# Side-chain changes in a nanobody modelled against a DUF6504 protein

The target was a DUF6504 domain-containing protein from Nocardiopsaceae, possibly a single domain of the full protein.

Target sequence: MAGRDYGVPVQVWDHYGRPTRFAWQGRIHVVQQILDHWVTVREDYSGNGKRPERVFWRVRAGVGAGLGLYELRYDSTTEDWLLARTG

The binder was a nanobody (VHH) of 113 residues, numbered sequentially along the chain and not by an antibody scheme.

Starting sequence: QVQLQESGGGLVQPGGSLRLSCAASGTTVSKHDMGWYRQAPGKERELVASIFPEGDTNYAESVEGRFTISRDNVKNTLYLQMNSLKPEDTAMYYCRDIWEDSWGQGTQVTVSS

Predicted structure:
Amino acid sequence: MAGRDYGVPVQVWDHYGRPTRFAWQGRIHVVQQILDHWVTVREDYSGNGKRPERVFWRVRAGVGAGLGLYELRYDSTTEDWLLARTG
Amino acid sequence: QVQLQESGGGLVQPGGSLRLSCAASGTTVSKHDMGWYRQAPGKERELVASIFPEGDTNYAESVEGRFTISRDNVKNTLYLQMNSLKPEDTAMYYCRDIWEDSWGQGTQVTVSS
Repeated sequence: MAGRDYGVPVQVWDHYGRPTRFAWQGRIHVVQQILDHWVTVREDYSGNGKRPERVFWRVRAGVGAGLGLYELRYDSTTEDWLLARTG
Repeated sequence: QVQLQESGGGLVQPGGSLRLSCAASGTTVSKHDMGWYRQAPGKERELVASIFPEGDTNYAESVEGRFTISRDNVKNTLYLQMNSLKPEDTAMYYCRDIWEDSWGQGTQVTVSS
């Protein structure tokens, strides 16, 4: 079964690619800690240009009771961010 | 090189007030996501207040209505006004430039009942 992107689009503010906050469910989630990040190359890549990469960031973000664990994804081709996982 | 220097901590009775200051150099507080964090003994460091370049603010539920984050762009200084202090506010308070991921040394706030 091929992987699917079930995440939701989110607005992310970043510093040279590193997320610093994101907007989700009407709230701003400030990134308190980067726990991990990794890069994958998309399955459909066949061009000679820049590789179409997806960068994943596992973060602890939010404030107070809203503090939680999140996974954000950046796609270099579309230049968009998804909230890929909560928890 | 970003440098952040906190001041204004101290010993205060419950119900009292303090104003923390964070003097910044090597960065511009009005152009970066900035925050105040605190860490009580045996606990994880937590964000209590943040202010963004556009002027919007965000607070932890435990301090909302009692603490106010602000900045003075001329002095390049971040502030945390803390009112109605409670013993549970006792912690080391840290200033952070979130964009640069830079931290101050911290200033101790102790609320003694």

The site on the target comprised the strand residues W13, H15, T20, R21, R27, I28, V30, Q32, Q33 and R60, and the loop residues V63 and G64. All structures and binding outcomes here were computed, not measured. Each step was made on the best design so far, called the reference, and compared with it.

## 1. Position 98

Binding was examined for a swap of I to R at position 98, in CDR3, and the result was a large predicted loss. Binder I98 had lain lightly against target R18, T20, V30 and V31, whereas the variant could not be placed reliably on the target. A long, positive side chain probably suited neither the valines nor the nearby arginine.

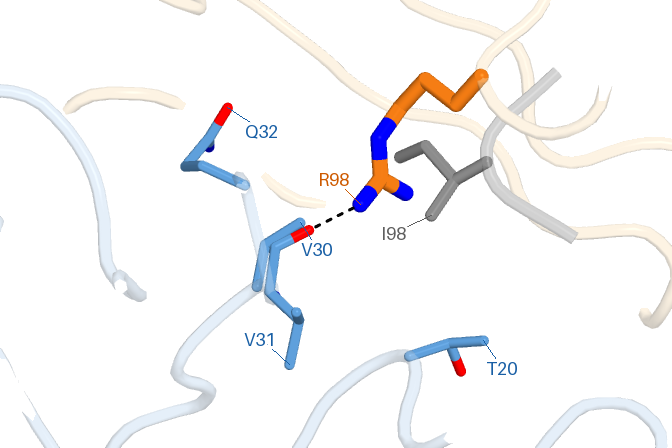
I to R at position 98 beside target T20, V30, V31 and Q32, with the old side chain gray, the new one orange and target residues blue. Throughout, dashed lines are the polar contacts of just the one model drawn; the discussion ignores those that don't recur across predictions.

## 2. Positions 58 and 99

The variant with N to Q at position 58, in CDR2, and W to D at position 99, in CDR3, was expected to bind more strongly than the reference. Binder Q58 kept the hydrogen bond to the backbone of target I28 and, being longer, also packed against I28 and V63. Binder D99 gave up the tryptophan's packing on target D14 and T20 but retained the H15 contact and a backbone hydrogen bond to R18. Binder L47 lost its backbone hydrogen bond to target Q32. Neither swap could be credited alone, and both were carried forward.

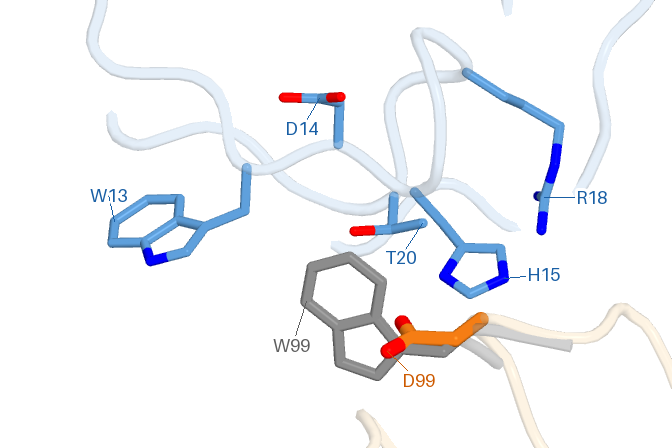
W to D at position 99, with target W13, D14, H15, R18 and T20.

## 3. Position 52

With F to W at position 52, in CDR2, modelled binding strength seemed far lower than for the reference. Binder F52 had rested on target R21, I28 and V30, and the tryptophan variant had no dependable binding arrangement. The larger ring may not have fitted this patch.

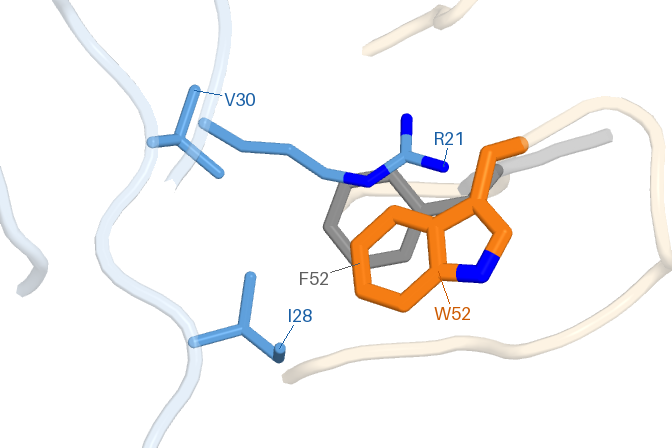
F to W at position 52, with target R21, I28 and V30.

## 4. Position 33

Following D to A at position 33, in CDR1, predicted affinity increased. Binder D33 had formed a salt bridge with target R21, against which A33 only packed. Binder E54 also lost its bridge to R21, but binder D99 gained one, and D101 came to rest on target H15. Packing of binder Y37 on target Q32 and of binder Q58 on target I28 disappeared. The arginine was apparently better paired from CDR3, with a small, neutral residue at position 33. A33 entered the reference.

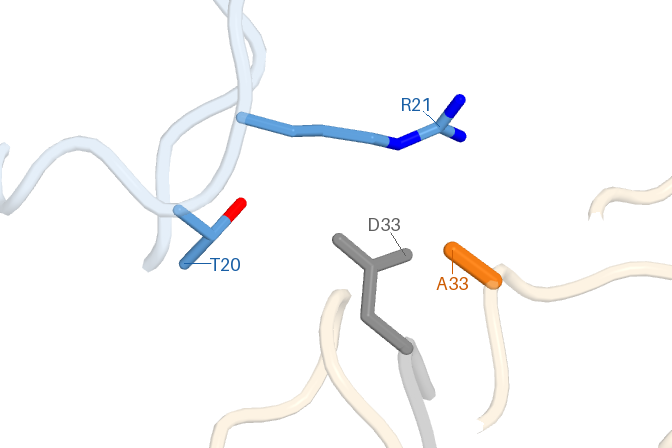
D to A at position 33, with target T20 and R21.

## 5. Positions 33 and 98

The variant combining A to V at position 33 with I to Y at position 98 was classed by the prediction as strongly affinity-lowering. Binder V33 only grazed target T20, R21 and V30. Binder Y98 kept the packing on target V30 and made a backbone hydrogen bond to R18, but lacked the isoleucine's contact with T20. Although binder Q58 regained target I28, the D99 bridge to target R21 and the D101 contact with target H15 were lost. Added bulk at either position may have disturbed CDR3.

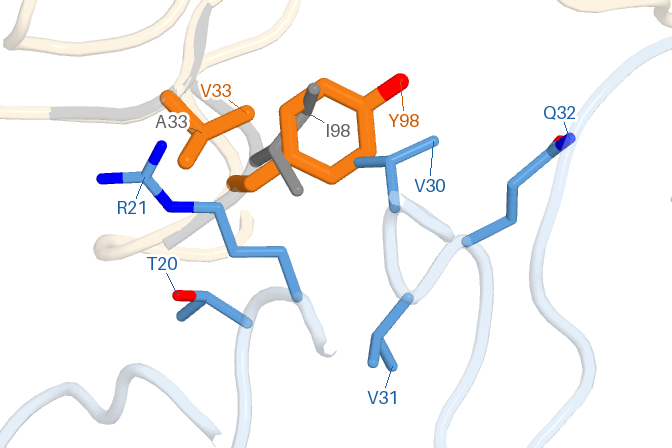
I to Y at position 98 and A to V at position 33, with the old binder overlaid on the new pose, beside target T20, R21, V30, V31 and Q32.

## 6. Positions 50 and 99

Pairing S to A at position 50, in CDR2, with D to Q at position 99 gave a large loss in computed binding. Binder S50 had made only slight contact with target V30, while D99 had held target R21. No trustworthy complex emerged. Neutral glutamine could not have kept the salt bridge, but removal of the serine hydroxyl might also have mattered.

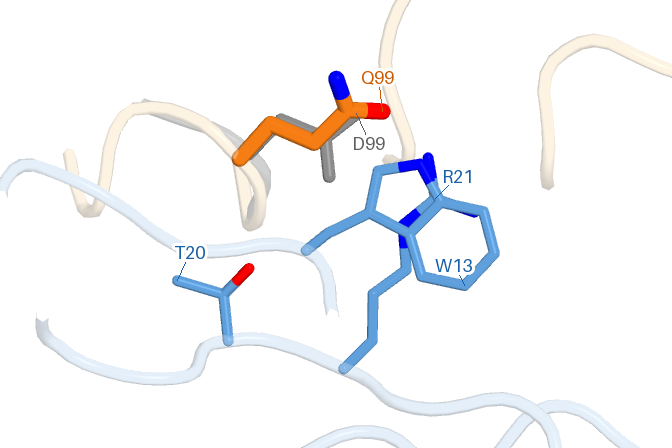
D to Q at position 99, overlaid on the earlier pose, with target W13, T20 and R21.

## 7. Positions 50 and 99

The variant with S to D at position 50 and D to E at position 99 was expected to bind much more weakly than the reference. Its placement was again uncertain, even though position 99 remained acidic. Glutamate may have been too long for the bridge to target R21, or D50 may have been unfavorable beside the nonpolar target V30.

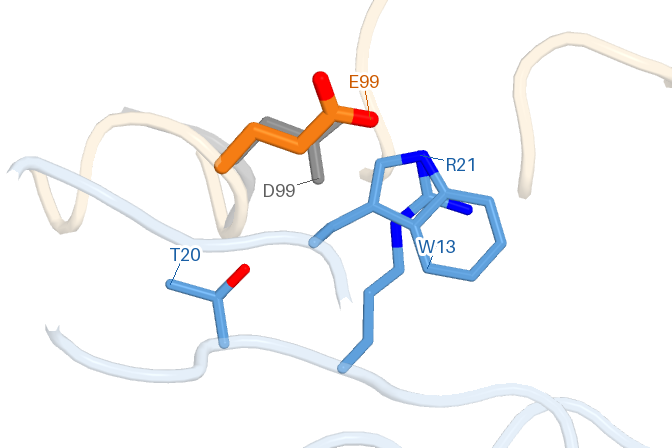
D to E at position 99, overlaid on the earlier pose, with target W13, T20 and R21.

## 8. Position 50

For S to R at position 50, predicted binding strength appeared far below that of the reference. The nanobody docked differently, with R50 forming salt bridges to target D36 and E71 and packing on W38, outside the original site. The space beside target V30 probably could not accept a large, charged residue, and the new contacts evidently did not compensate.

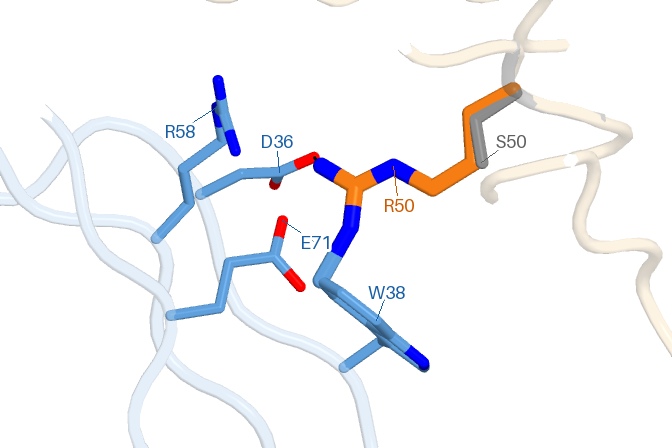
S to R at position 50, with the old binder overlaid on the new pose, beside target D36, W38, R58 and E71.

## 9. Position 98

After I to M at position 98, modelled affinity fell sharply. Binder I98 had packed on target T20 and V30, whereas M98 reached only V30, and binder D99 gained a backbone hydrogen bond to target H15. These modest changes did not fully explain so large a drop. Together with the arginine and tyrosine variants, the result suggested a preference for the compact, branched shape of isoleucine.

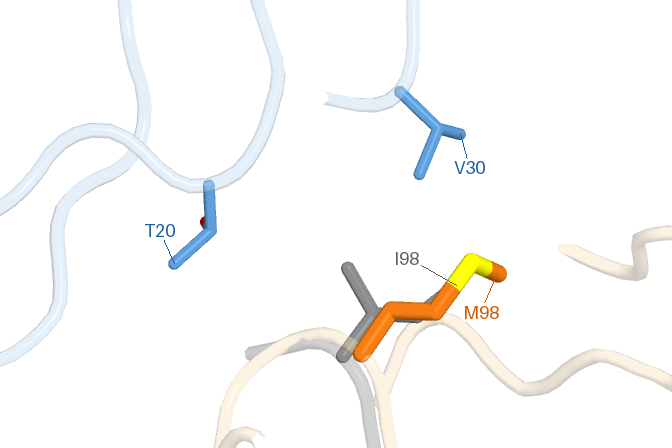
I to M at position 98, with target T20 and V30.

## 10. Positions 59 and 101

The combination of Y to F at position 59, in CDR2, and D to P at position 101, in CDR3, was predicted to be affinity-enhancing. Binder F59 stayed peripheral, brushing target G64 as well as V63. Binder P101 kept the packing on target H15 and extended it to T20, while binder E100 also settled against H15. Proline may have stiffened the loop while offering a nonpolar surface, although its contribution was not isolated. Both swaps were retained.

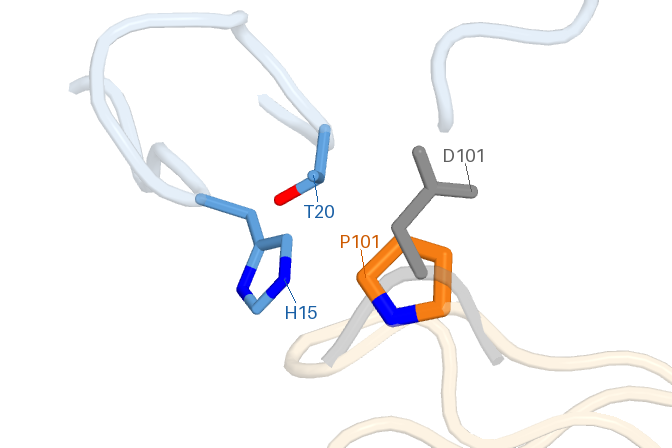
D to P at position 101, with target H15 and T20.

## 11. Positions 33 and 101

When A to D at position 33 was examined together with P to D at position 101, the result was a large predicted loss. Binder D33 bridged to target R21 and hydrogen-bonded to T20, while D101 left target H15 and T20 and merely skimmed R18. In the shifted pose, binder Y37 engaged target Q32 and binder F52 packed on target R21. However, the D99 salt bridge and the L47 backbone hydrogen bond to target Q32 were broken. Either swap could have contributed.

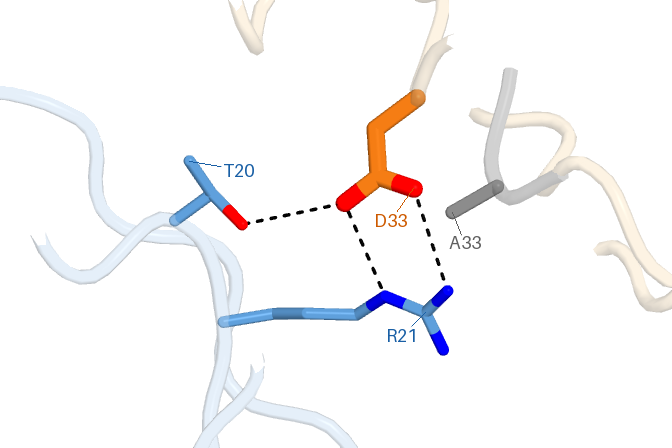
A to D at position 33, with target T20 and R21.

## 12. Positions 33 and 59

With A to D at position 33 and F to Y at position 59, binding was expected to be much weaker than for the reference. Binder Y59 remained marginal, near target V63 alone. The pose shifted, and target R21 paired with binder D33 and E54 in place of D99. Binder F52 and Q58 gained packing on target R21 and I28, respectively, but binder L47 lost its hydrogen bond to target Q32 and binder E100 left target H15.

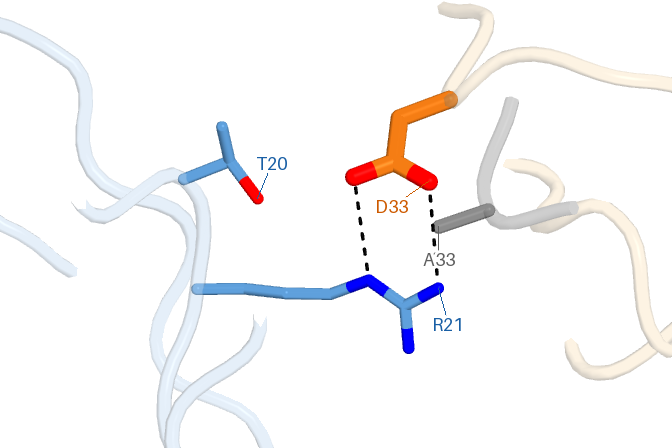
A to D at position 33, with target T20 and R21.

## 13. Position 33

With A to D at position 33 alone, computed binding strength again seemed far lower than for the reference. The pose shifted, target R21 passed from binder D99 to D33 and E54, and the surrounding gains and losses matched those of step 12. This swap was therefore sufficient for a large loss, so the previous two steps said little about positions 59 and 101. Aspartate here probably competed for the arginine and loosened the hold of CDR3.

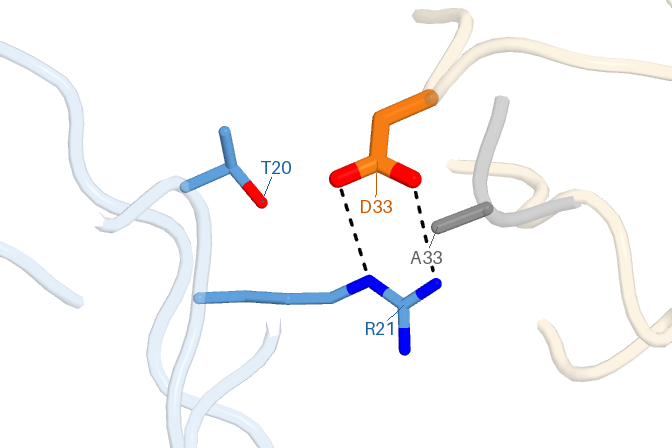
A to D at position 33, with target T20 and R21.

## 14. Positions 58 and 101

Following Q to Y at position 58 and P to Y at position 101, predicted affinity decreased greatly. Binder Q58 had hydrogen-bonded to the backbone of target I28 and packed on V63, and binder P101 had covered target H15 and T20. The variant could not be positioned with confidence. Either aromatic ring may have been too bulky for its site.

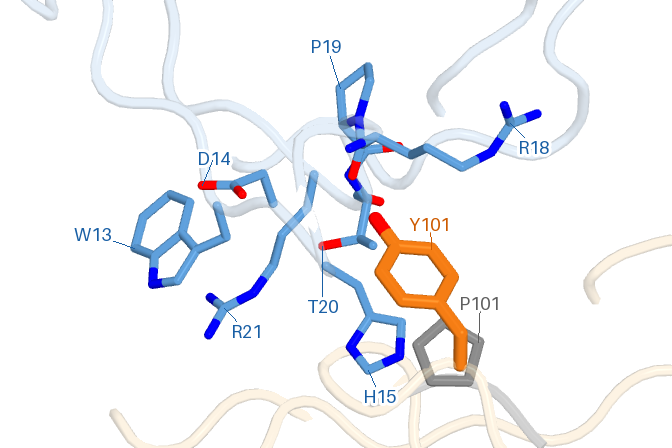
P to Y at position 101, overlaid on the earlier pose, with target W13, H15, R18, T20 and R21 among the residues drawn.

## 15. Positions 52 and 99

The variant with F to Q at position 52 and D to S at position 99 was computed to be strongly affinity-lowering. No reliable pose was obtained. The swaps removed both the ring lying on target I28 and V30 and the charge pairing with target R21, and either loss might have been enough.

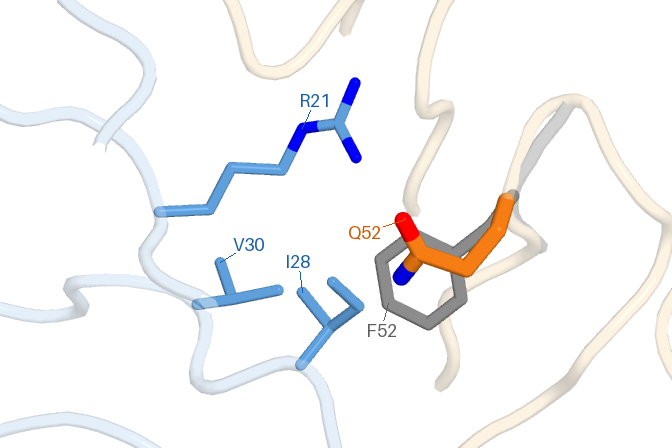
F to Q at position 52, overlaid on the earlier pose, with target R21, I28 and V30.

## 16. Positions 50 and 52

For S to E at position 50 with F to I at position 52, the result was a large loss in modelled binding. Binder I52 kept target I28 but no longer reached V30, which was now contacted by binder E50. Binder Q58 gained a hydrogen bond to target R27. Covering a valine with an acidic side chain in place of a phenyl ring was probably a poor exchange, though the swaps were not separated.

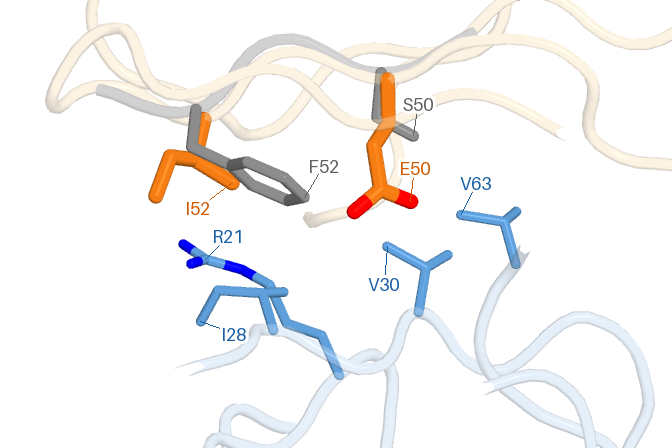
F to I at position 52 and S to E at position 50, with target R21, I28, V30 and V63.

## What the target favored

The best design was that of step 10, which differed from the start by A33, Q58, F59, D99 and P101. Its interface was modelled with confidence, and it was predicted to bind far better than the starting nanobody.

Final sequence: QVQLQESGGGLVQPGGSLRLSCAASGTTVSKHAMGWYRQAPGKERELVASIFPEGDTQFAESVEGRFTISRDNVKNTLYLQMNSLKPEDTAMYYCRDIDEPSWGQGTQVTVSS

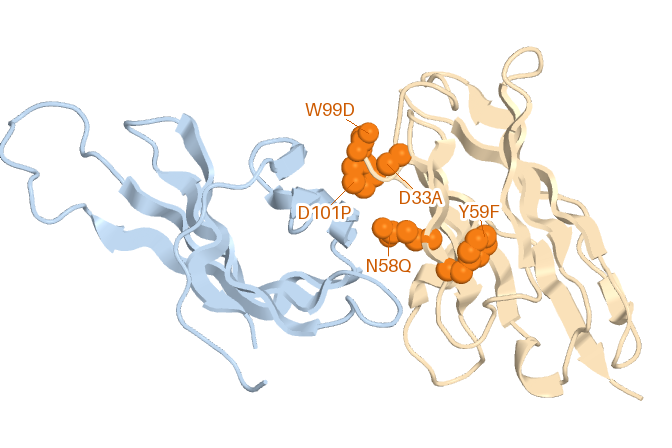
The final complex, with the target pale blue, the binder pale orange and side chains differing from the start as orange spheres.

The predictions favored nonpolar cover for target I28, V30 and V63, supplied by binder F52, I98 and the framework residue L47, which also made a backbone hydrogen bond to target Q32. Binder Q58 added an amide able to bond to the backbone of target I28 while packing on V63. Target R21 was best served by one salt bridge, from binder D99, with a small, neutral A33 alongside. Target H15 was covered by binder E100 and P101, the proline also reaching T20. Support for Q58, D99, P101 and the peripheral F59 came only from paired swaps.

The predictions most clearly disfavored a competing aspartate at binder position 33, tryptophan at 52, arginine at 50, and arginine or methionine at 98. No variant replacing binder S50, F52, I98 or D99 matched its reference, which argued for keeping a small serine, a phenyl ring, a branched aliphatic side chain and a short acid at those respective positions.